# Side-chain substitutions in a minibinder against a YcfA family protein

The target is a YcfA family protein from Actinomycetota, possibly a single domain of it.

Target sequence: MGTKTSFPALKPAQLMAVLQREPLAYEIVRQRGSHRRLRSRNGHPDIGFSFHGGITLPPGLVRKVLVGDVGLSEDVARSLL

Starting minibinder: NPDENESELDFMYSIIADNINTLRAAGSKADDRYALRVFRLDLKENLGDFSADEIKQLEDMVKEAEKELPQLRKKRKAILKQEKAQEKAAQ

Computed backbone of the complex, before any changes:
Amino acid sequence: MGTKTSFPALKPAQLMAVLQREPLAYEIVRQRGSHRRLRSRNGHPDIGFSFHGGITLPPGLVRKVLVGDVGLSEDVARSLL
Amino acid sequence: NPDENESELDFMYSIIADNINTLRAAGSKADDRYALRVFRLDLKENLGDFSADEIKQLEDMVKEAEKELPQLRKKRKAILKQEKAQEKAAQ
């Protein structure tokens, strides 16, 4: 598609899979209710993620997690999706 | 293990801080609705073990953020309005 500037909406399981696989390699290190603290084996910063399986993340918040919280460039973040 | 030294109250502070940051980052109407829904759920799921004094401390954290981020006040009012409507509908 010629419109490549936006991020996709993702289900929480889809975003968790991106976070847990290489190169980000996040693991759950603490949890209370649906809120998870994630720690990367590859040196990315700790992030929080609230896993509510029935609530799809809109594109802006997919971007916020990968670019804002993890600290990736937009191009790198999109390459993992 | 630094996670073992963190109290449950301190972890709850981090949960609230993460939700405030998500609300701050929300740029679209869909972002706002997602962020509000998730914040309500995280609060509802996680406050049950805290004392009234601890809950007041957590509420004061939100109130202090509202002083610096006026959009959070508007978003929190929307959360409370929606929660009240949901409680009434469940009666």

All structures and binding effects described here were predicted by a model, not measured in a laboratory.

## The binder's helices and N-terminal loop

The first step made N21H+N46Y in the binder. N21, in helix 1, grazed target K64, while N46, in helix 2, rested against target R32 and hydrogen-bonded to it and to the backbone of G33. The pair came out behind in the prediction. H21 gained packing on target K64 and a hydrogen bond to D69, but Y46 lost the G33 bond, and binder F50 left R32. The large ring may have fitted poorly where a small amide had served.

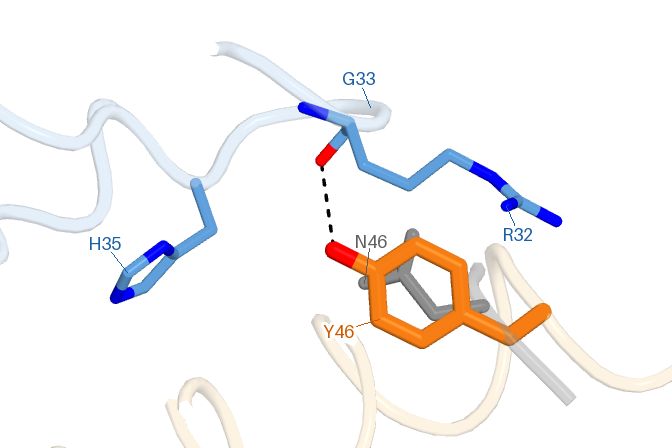
N46Y beside target R32, G33 and H35, with the old side chain gray, the new one orange and target residues blue. Throughout, dashed lines are the polar contacts of just the one model drawn; a bond that most other predictions lack is treated as absent in the text.

Next came E6M+E8F. Binder E6, in the N-terminal loop, formed salt bridges with target R30 and R37, and E8, in helix 1, with R30 and R32. The change was expected to reduce affinity sharply. The model could not place this variant reliably, plausibly because hydrophobic side chains could not balance the arginines' charge.

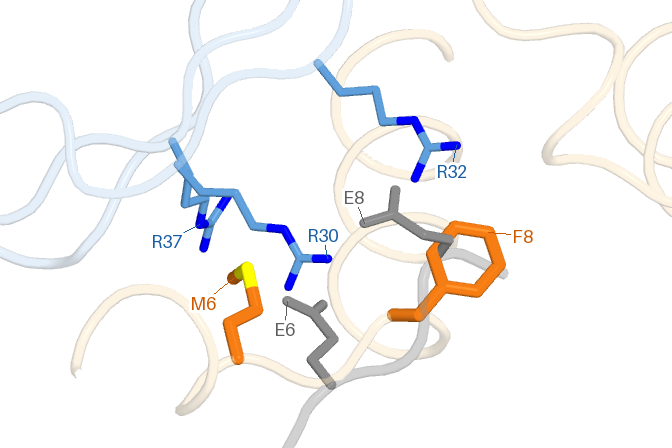
E6M+E8F with target R30, R32 and R37.

A35G+E45A altered helix 2, where A35 brushed target L61 and E45 hydrogen-bonded to the side chain and backbone of target S34. This variant fell far behind in the prediction. Neither new residue held a steady contact, and binder N46 lost its bond to target G33. Alanine cannot make glutamate's side-chain hydrogen bonds, and glycine may also have weakened the helix.

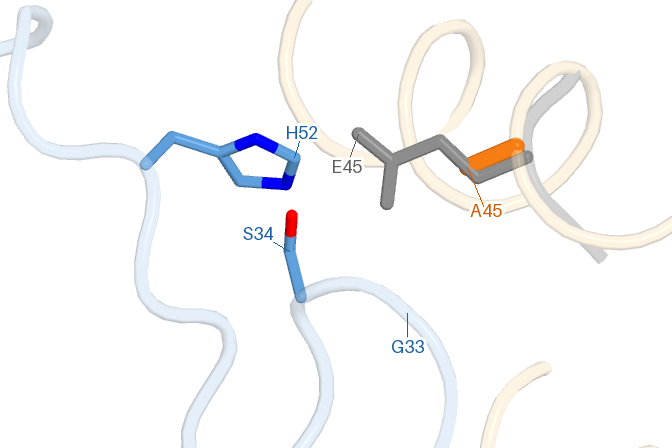
E45A near target G33, S34 and H52.

In S14Y+D31K, the helix 1 serine had hydrogen-bonded to target R37, and the helix 2 aspartate had lain against target G60 and L61. A large reduction in affinity was expected. No trustworthy pose emerged, so the cause was uncertain: tyrosine may have crowded the serine's site, or lysine may have been repelled by the basic target.

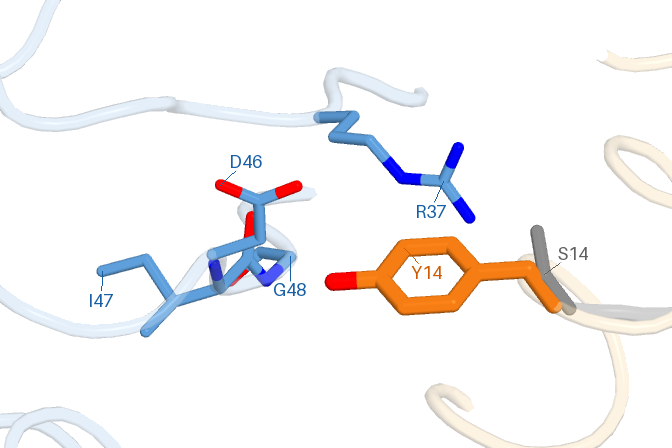
S14Y among target R37, D46, I47 and G48.

## The target's arginine patch

F11W+E45Q changed the helix 1 phenylalanine that lay across target R30, Q31, R32 and R37, along with the glutamate bonded to target S34. The prediction put it behind the best design so far. W11 additionally reached target H35, and Q45 kept the S34 bonds, but binder S14, I15 and N46 lost interactions with target R37, R32 and G33, respectively. The larger ring may have displaced its neighbours, although the lost negative charge could also have mattered.

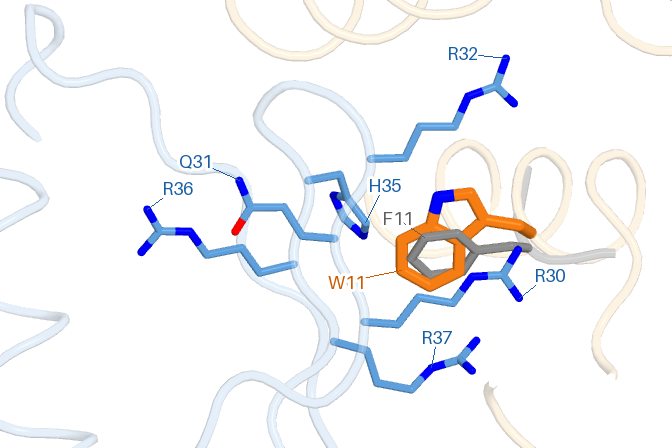
F11W with target R30, Q31, R32, H35, R36 and R37.

The next step, E6D+A30G, shortened the acid paired with target R30 and R37 and trimmed a helix 2 alanine that skimmed target P58. It was expected to reduce affinity greatly. D6 had no stable contact, G30 stayed marginal, and binder N46 lost hydrogen bonds to target R32 and G33, though binder M12 gained packing on R32. Shorter reach or a more flexible helix could have been responsible.

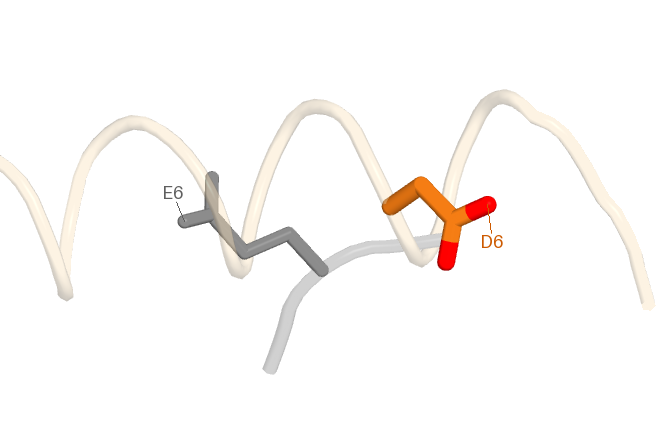
E6D, with the old binder laid onto the new pose and no target residue close enough to draw.

D3N+A35P involved loop residue D3, which formed salt bridges with target R37 and R39 and a backbone hydrogen bond to R30, and A35, at the edge of target L61. The pair came out far behind in the prediction. Its binding geometry was unresolved. Asparagine removed a charge, and proline, lacking a backbone NH, probably disrupted helix 2.

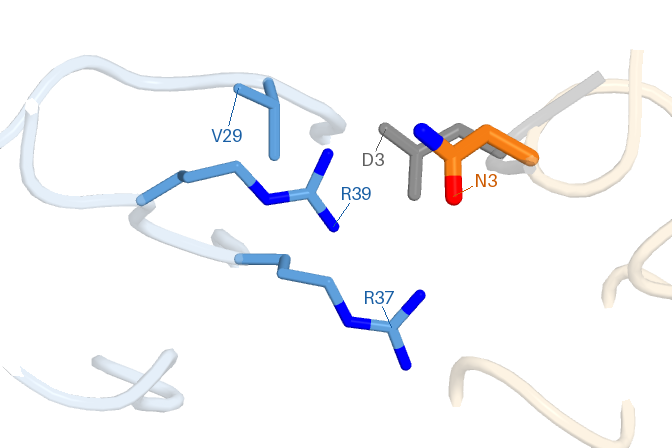
D3N near target V29, R37 and R39.

D31Y+D49N replaced two helix 2 aspartates, the first touching target G60 and L61 and the second salt-bridged to target R32. Affinity was expected to fall steeply. The model found no convincing arrangement for the complex. Losing two acids beside a basic target was one possible cause, and the bulk of tyrosine another.

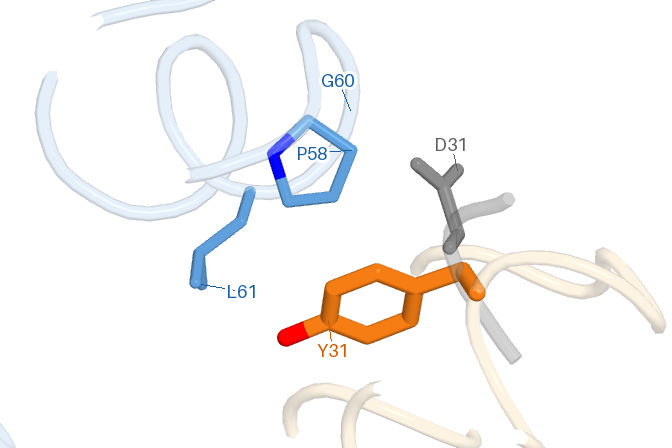
D31Y beside target P58, G60 and L61.

E6D+A30F returned to the glutamate bridging target R30 and R37 and the alanine near target P58. The prediction left this variant well behind. Here D6 kept both salt bridges and F30 packed on P58, but binder D3 lost its links to target R30 and R37, and binder T22 came off target L61. Aspartate could therefore reach the arginines, yet may have held the loop less well. Both E6D variants also changed A30, so the blame could not be assigned.

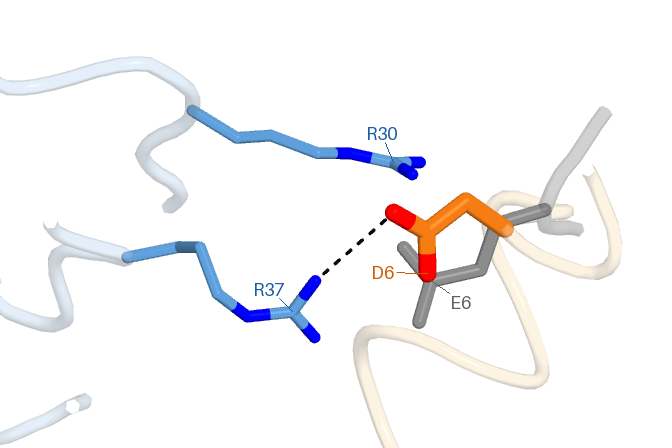
E6D with target R30 and R37.

With D3L+E8A, the binder gave up acids that paired with target R37 and R39, and with R30 and R32, respectively. This was expected to reduce affinity. L3 and A8 made only glancing contact with the arginines, and binder N46 lost its bond to target G33. The missing salt bridges were the likeliest explanation.

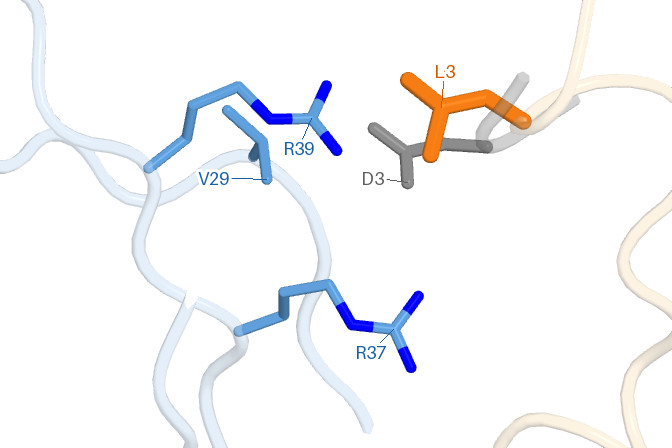
D3L near target V29, R37 and R39.

## The end of helix 2 and the flanking loops

D42Q+E45R changed two acids on one face of helix 2. D42 had hydrogen-bonded to target S50 and H52, and E45 to target S34. The variant trailed far behind in the prediction. It could not be positioned with confidence, perhaps because these target groups favored carboxylate partners and the added arginine opposed the target's charge.

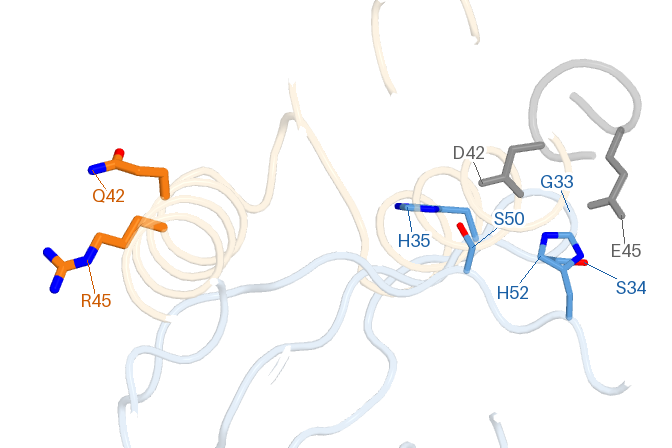
D42Q+E45R with target G33, S34, H35, S50 and H52, the variant laid onto the earlier design's pose.

E8T+E45F exchanged the binder glutamates that engaged target R30 and R32 on one side and S34 on the other. The expected loss of affinity was large. No dependable pose was obtained. Threonine could not form salt bridges, and phenylalanine offered no side-chain hydrogen bonds, so either could have contributed.

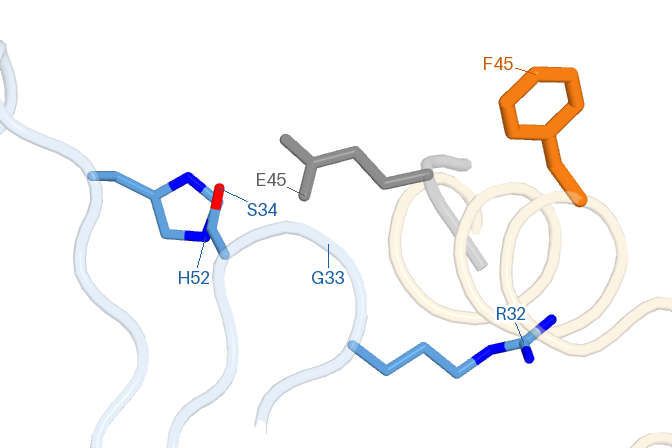
E45F with target R32, G33, S34 and H52, the variant laid onto the earlier design's pose.

S7A+F50M concerned two loop residues: S7 lightly touched target R30, and F50 lay against target R32. The pair came out behind in the prediction. A7 gained a backbone hydrogen bond to R30 and binder M12 met R32, but M50 had no lasting contact, and binder D3 lost its bonds to target R30, R37 and R39. The N-terminal loop appeared to have shifted, and methionine may have been a poorer partner for arginine than a flat ring.

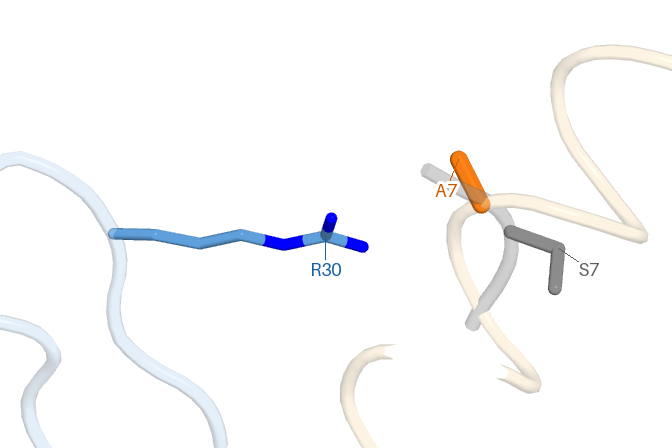
S7A beside target R30.

## Around target H35 and beyond the contact surface

F11Y+D18S added a hydroxyl to the binder ring covering target R30, Q31, R32 and R37, and shortened the helix 1 residue that packed against and hydrogen-bonded to target H35. The result was roughly level in the prediction, and neither substitution was kept. Y11 hydrogen-bonded to the backbone of target R30, H35 and R37, while S18 only grazed H35 and G48. A gain may have offset a loss, or both may have mattered little.

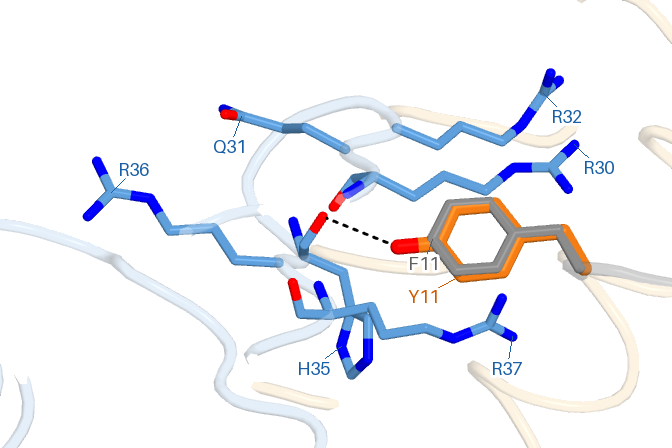
F11Y with target R30, Q31, R32, H35, R36 and R37.

D32E+R33D changed two helix 2 residues with no persistent target contact. The pair came out ahead in the prediction and became the best design so far. The new residues made no steady contact either, and binder N46 lost a hydrogen bond to target R32, so contacts did not explain the gain. A more negative binder may have suited the basic target at longer range.

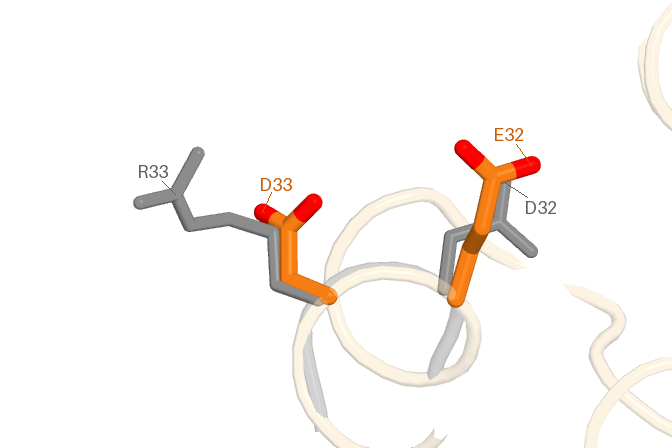
D32E+R33D, with no target residue close enough to draw.

On that background came D18V+K75V. Binder D18 touched and hydrogen-bonded to target H35, whereas K75, in helix 4, had no regular contact. The step was expected to enhance affinity, and both substitutions were carried forward. V18 packed against target H35 and G48, and V75 stayed out of the interface. Binder N46 regained a hydrogen bond to target R32 but lost its backbone bond to R32 and its bond to G33. Valine may have filled a space that serine had not, though removing the lysine's charge could also have helped.

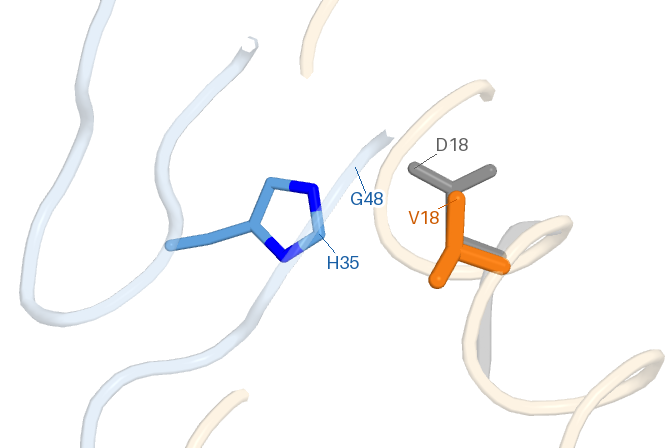
D18V against target H35 and G48.

## The arginine patch and target I55

E6R+R37F reversed the charge facing target R30 and R37 and replaced the binder's own R37, which leaned on target I55 from helix 2. The prediction placed it far behind the best design so far. F37 still packed on I55, but R6 had no steady partner. Binder S7 gained a backbone bond to target R30, while D3 lost its bonds to target R30, R37 and R39. Repulsion between arginines probably dislodged the loop.

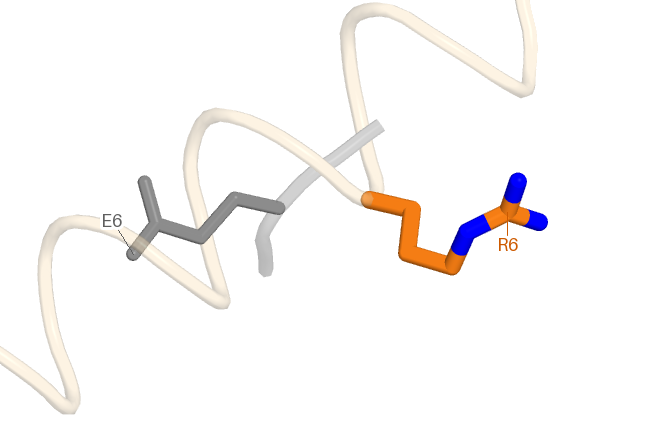
E6R, with the old binder laid onto the new pose and no target residue close enough to draw.

In F11Y+L41Y, binder F11 by now covered target H35 as well as R30, Q31, R32 and R37, and L41, in helix 2, rested on target H52. Little change in affinity was expected, and the pair was not retained. Y11 again bonded to the target backbone, and Y41 reached target I55 as well as H52. The added contacts brought no clear benefit, perhaps because burying a hydroxyl costs it its bonds to water.

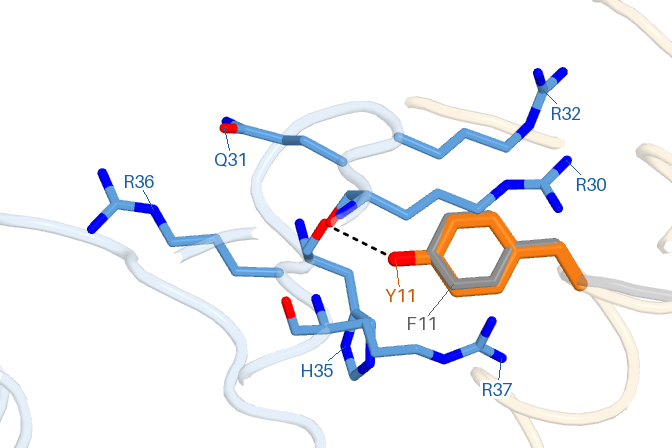
F11Y among target R30, Q31, R32, H35, R36 and R37.

E8D+R37E shortened the acid paired with target R30 and R32 and reversed the charge of the binder residue on target I55. It came out about even in the prediction and was not adopted. D8 preserved both salt bridges, while E37 only brushed I55. Charge seemed to matter more than length at position 8, but additional negative charge was no guarantee of a gain.

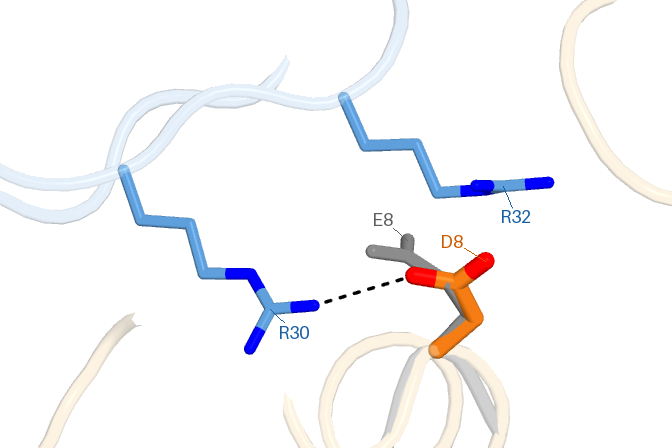
E8D with target R30 and R32.

## The whole interface

The best design overall carried D18V+D32E+R33D+K75V. It came out far ahead of the start in the prediction, with a confidently modelled interface.

Final minibinder: NPDENESELDFMYSIIAVNINTLRAAGSKADEDYALRVFRLDLKENLGDFSADEIKQLEDMVKEAEKELPQLRKVRKAILKQEKAQEKAAQ

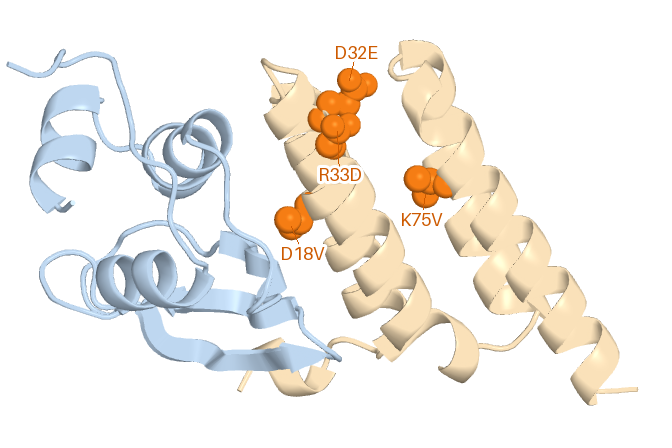
The final complex, with the target pale blue, the binder pale orange and the side chains that differ from the start as orange spheres.

Because substitutions came in pairs, preferences at single positions remained inferences. The predictions favored acidic binder residues at 3, 6, 8 and 49, facing target R30, R32, R37 and R39, with glutamate at 6 and either acid at 8. They also favored keeping the hydrogen bonds from binder S14 to target R37, D42 to S50 and H52, E45 to S34, and N46 to R32.

For packing, the predictions favored phenylalanine or tyrosine at binder position 11, phenylalanine at 50, and a compact hydrophobic residue at 18 against target H35 and G48. Binder Y34 lay across target I55, T56, L57, P58 and L61, supported by I15, T22, A25 and V38 elsewhere in the interface, although none of these binder positions was varied. Outside the contact surface, the favored designs had shed positive charge at 33 and 75.

The predictions argued against neutralizing or reversing the interface acids at 3, 6, 8, 42, 45 and 49, replacing D31 with lysine or tyrosine, placing glycine or proline in helix 2, and introducing bulkier rings at 11, 14, 30 or 46. Above all, they favored a binder that kept its acidic and hydrogen-bonding network intact, since new contacts alone did not ensure higher predicted affinity.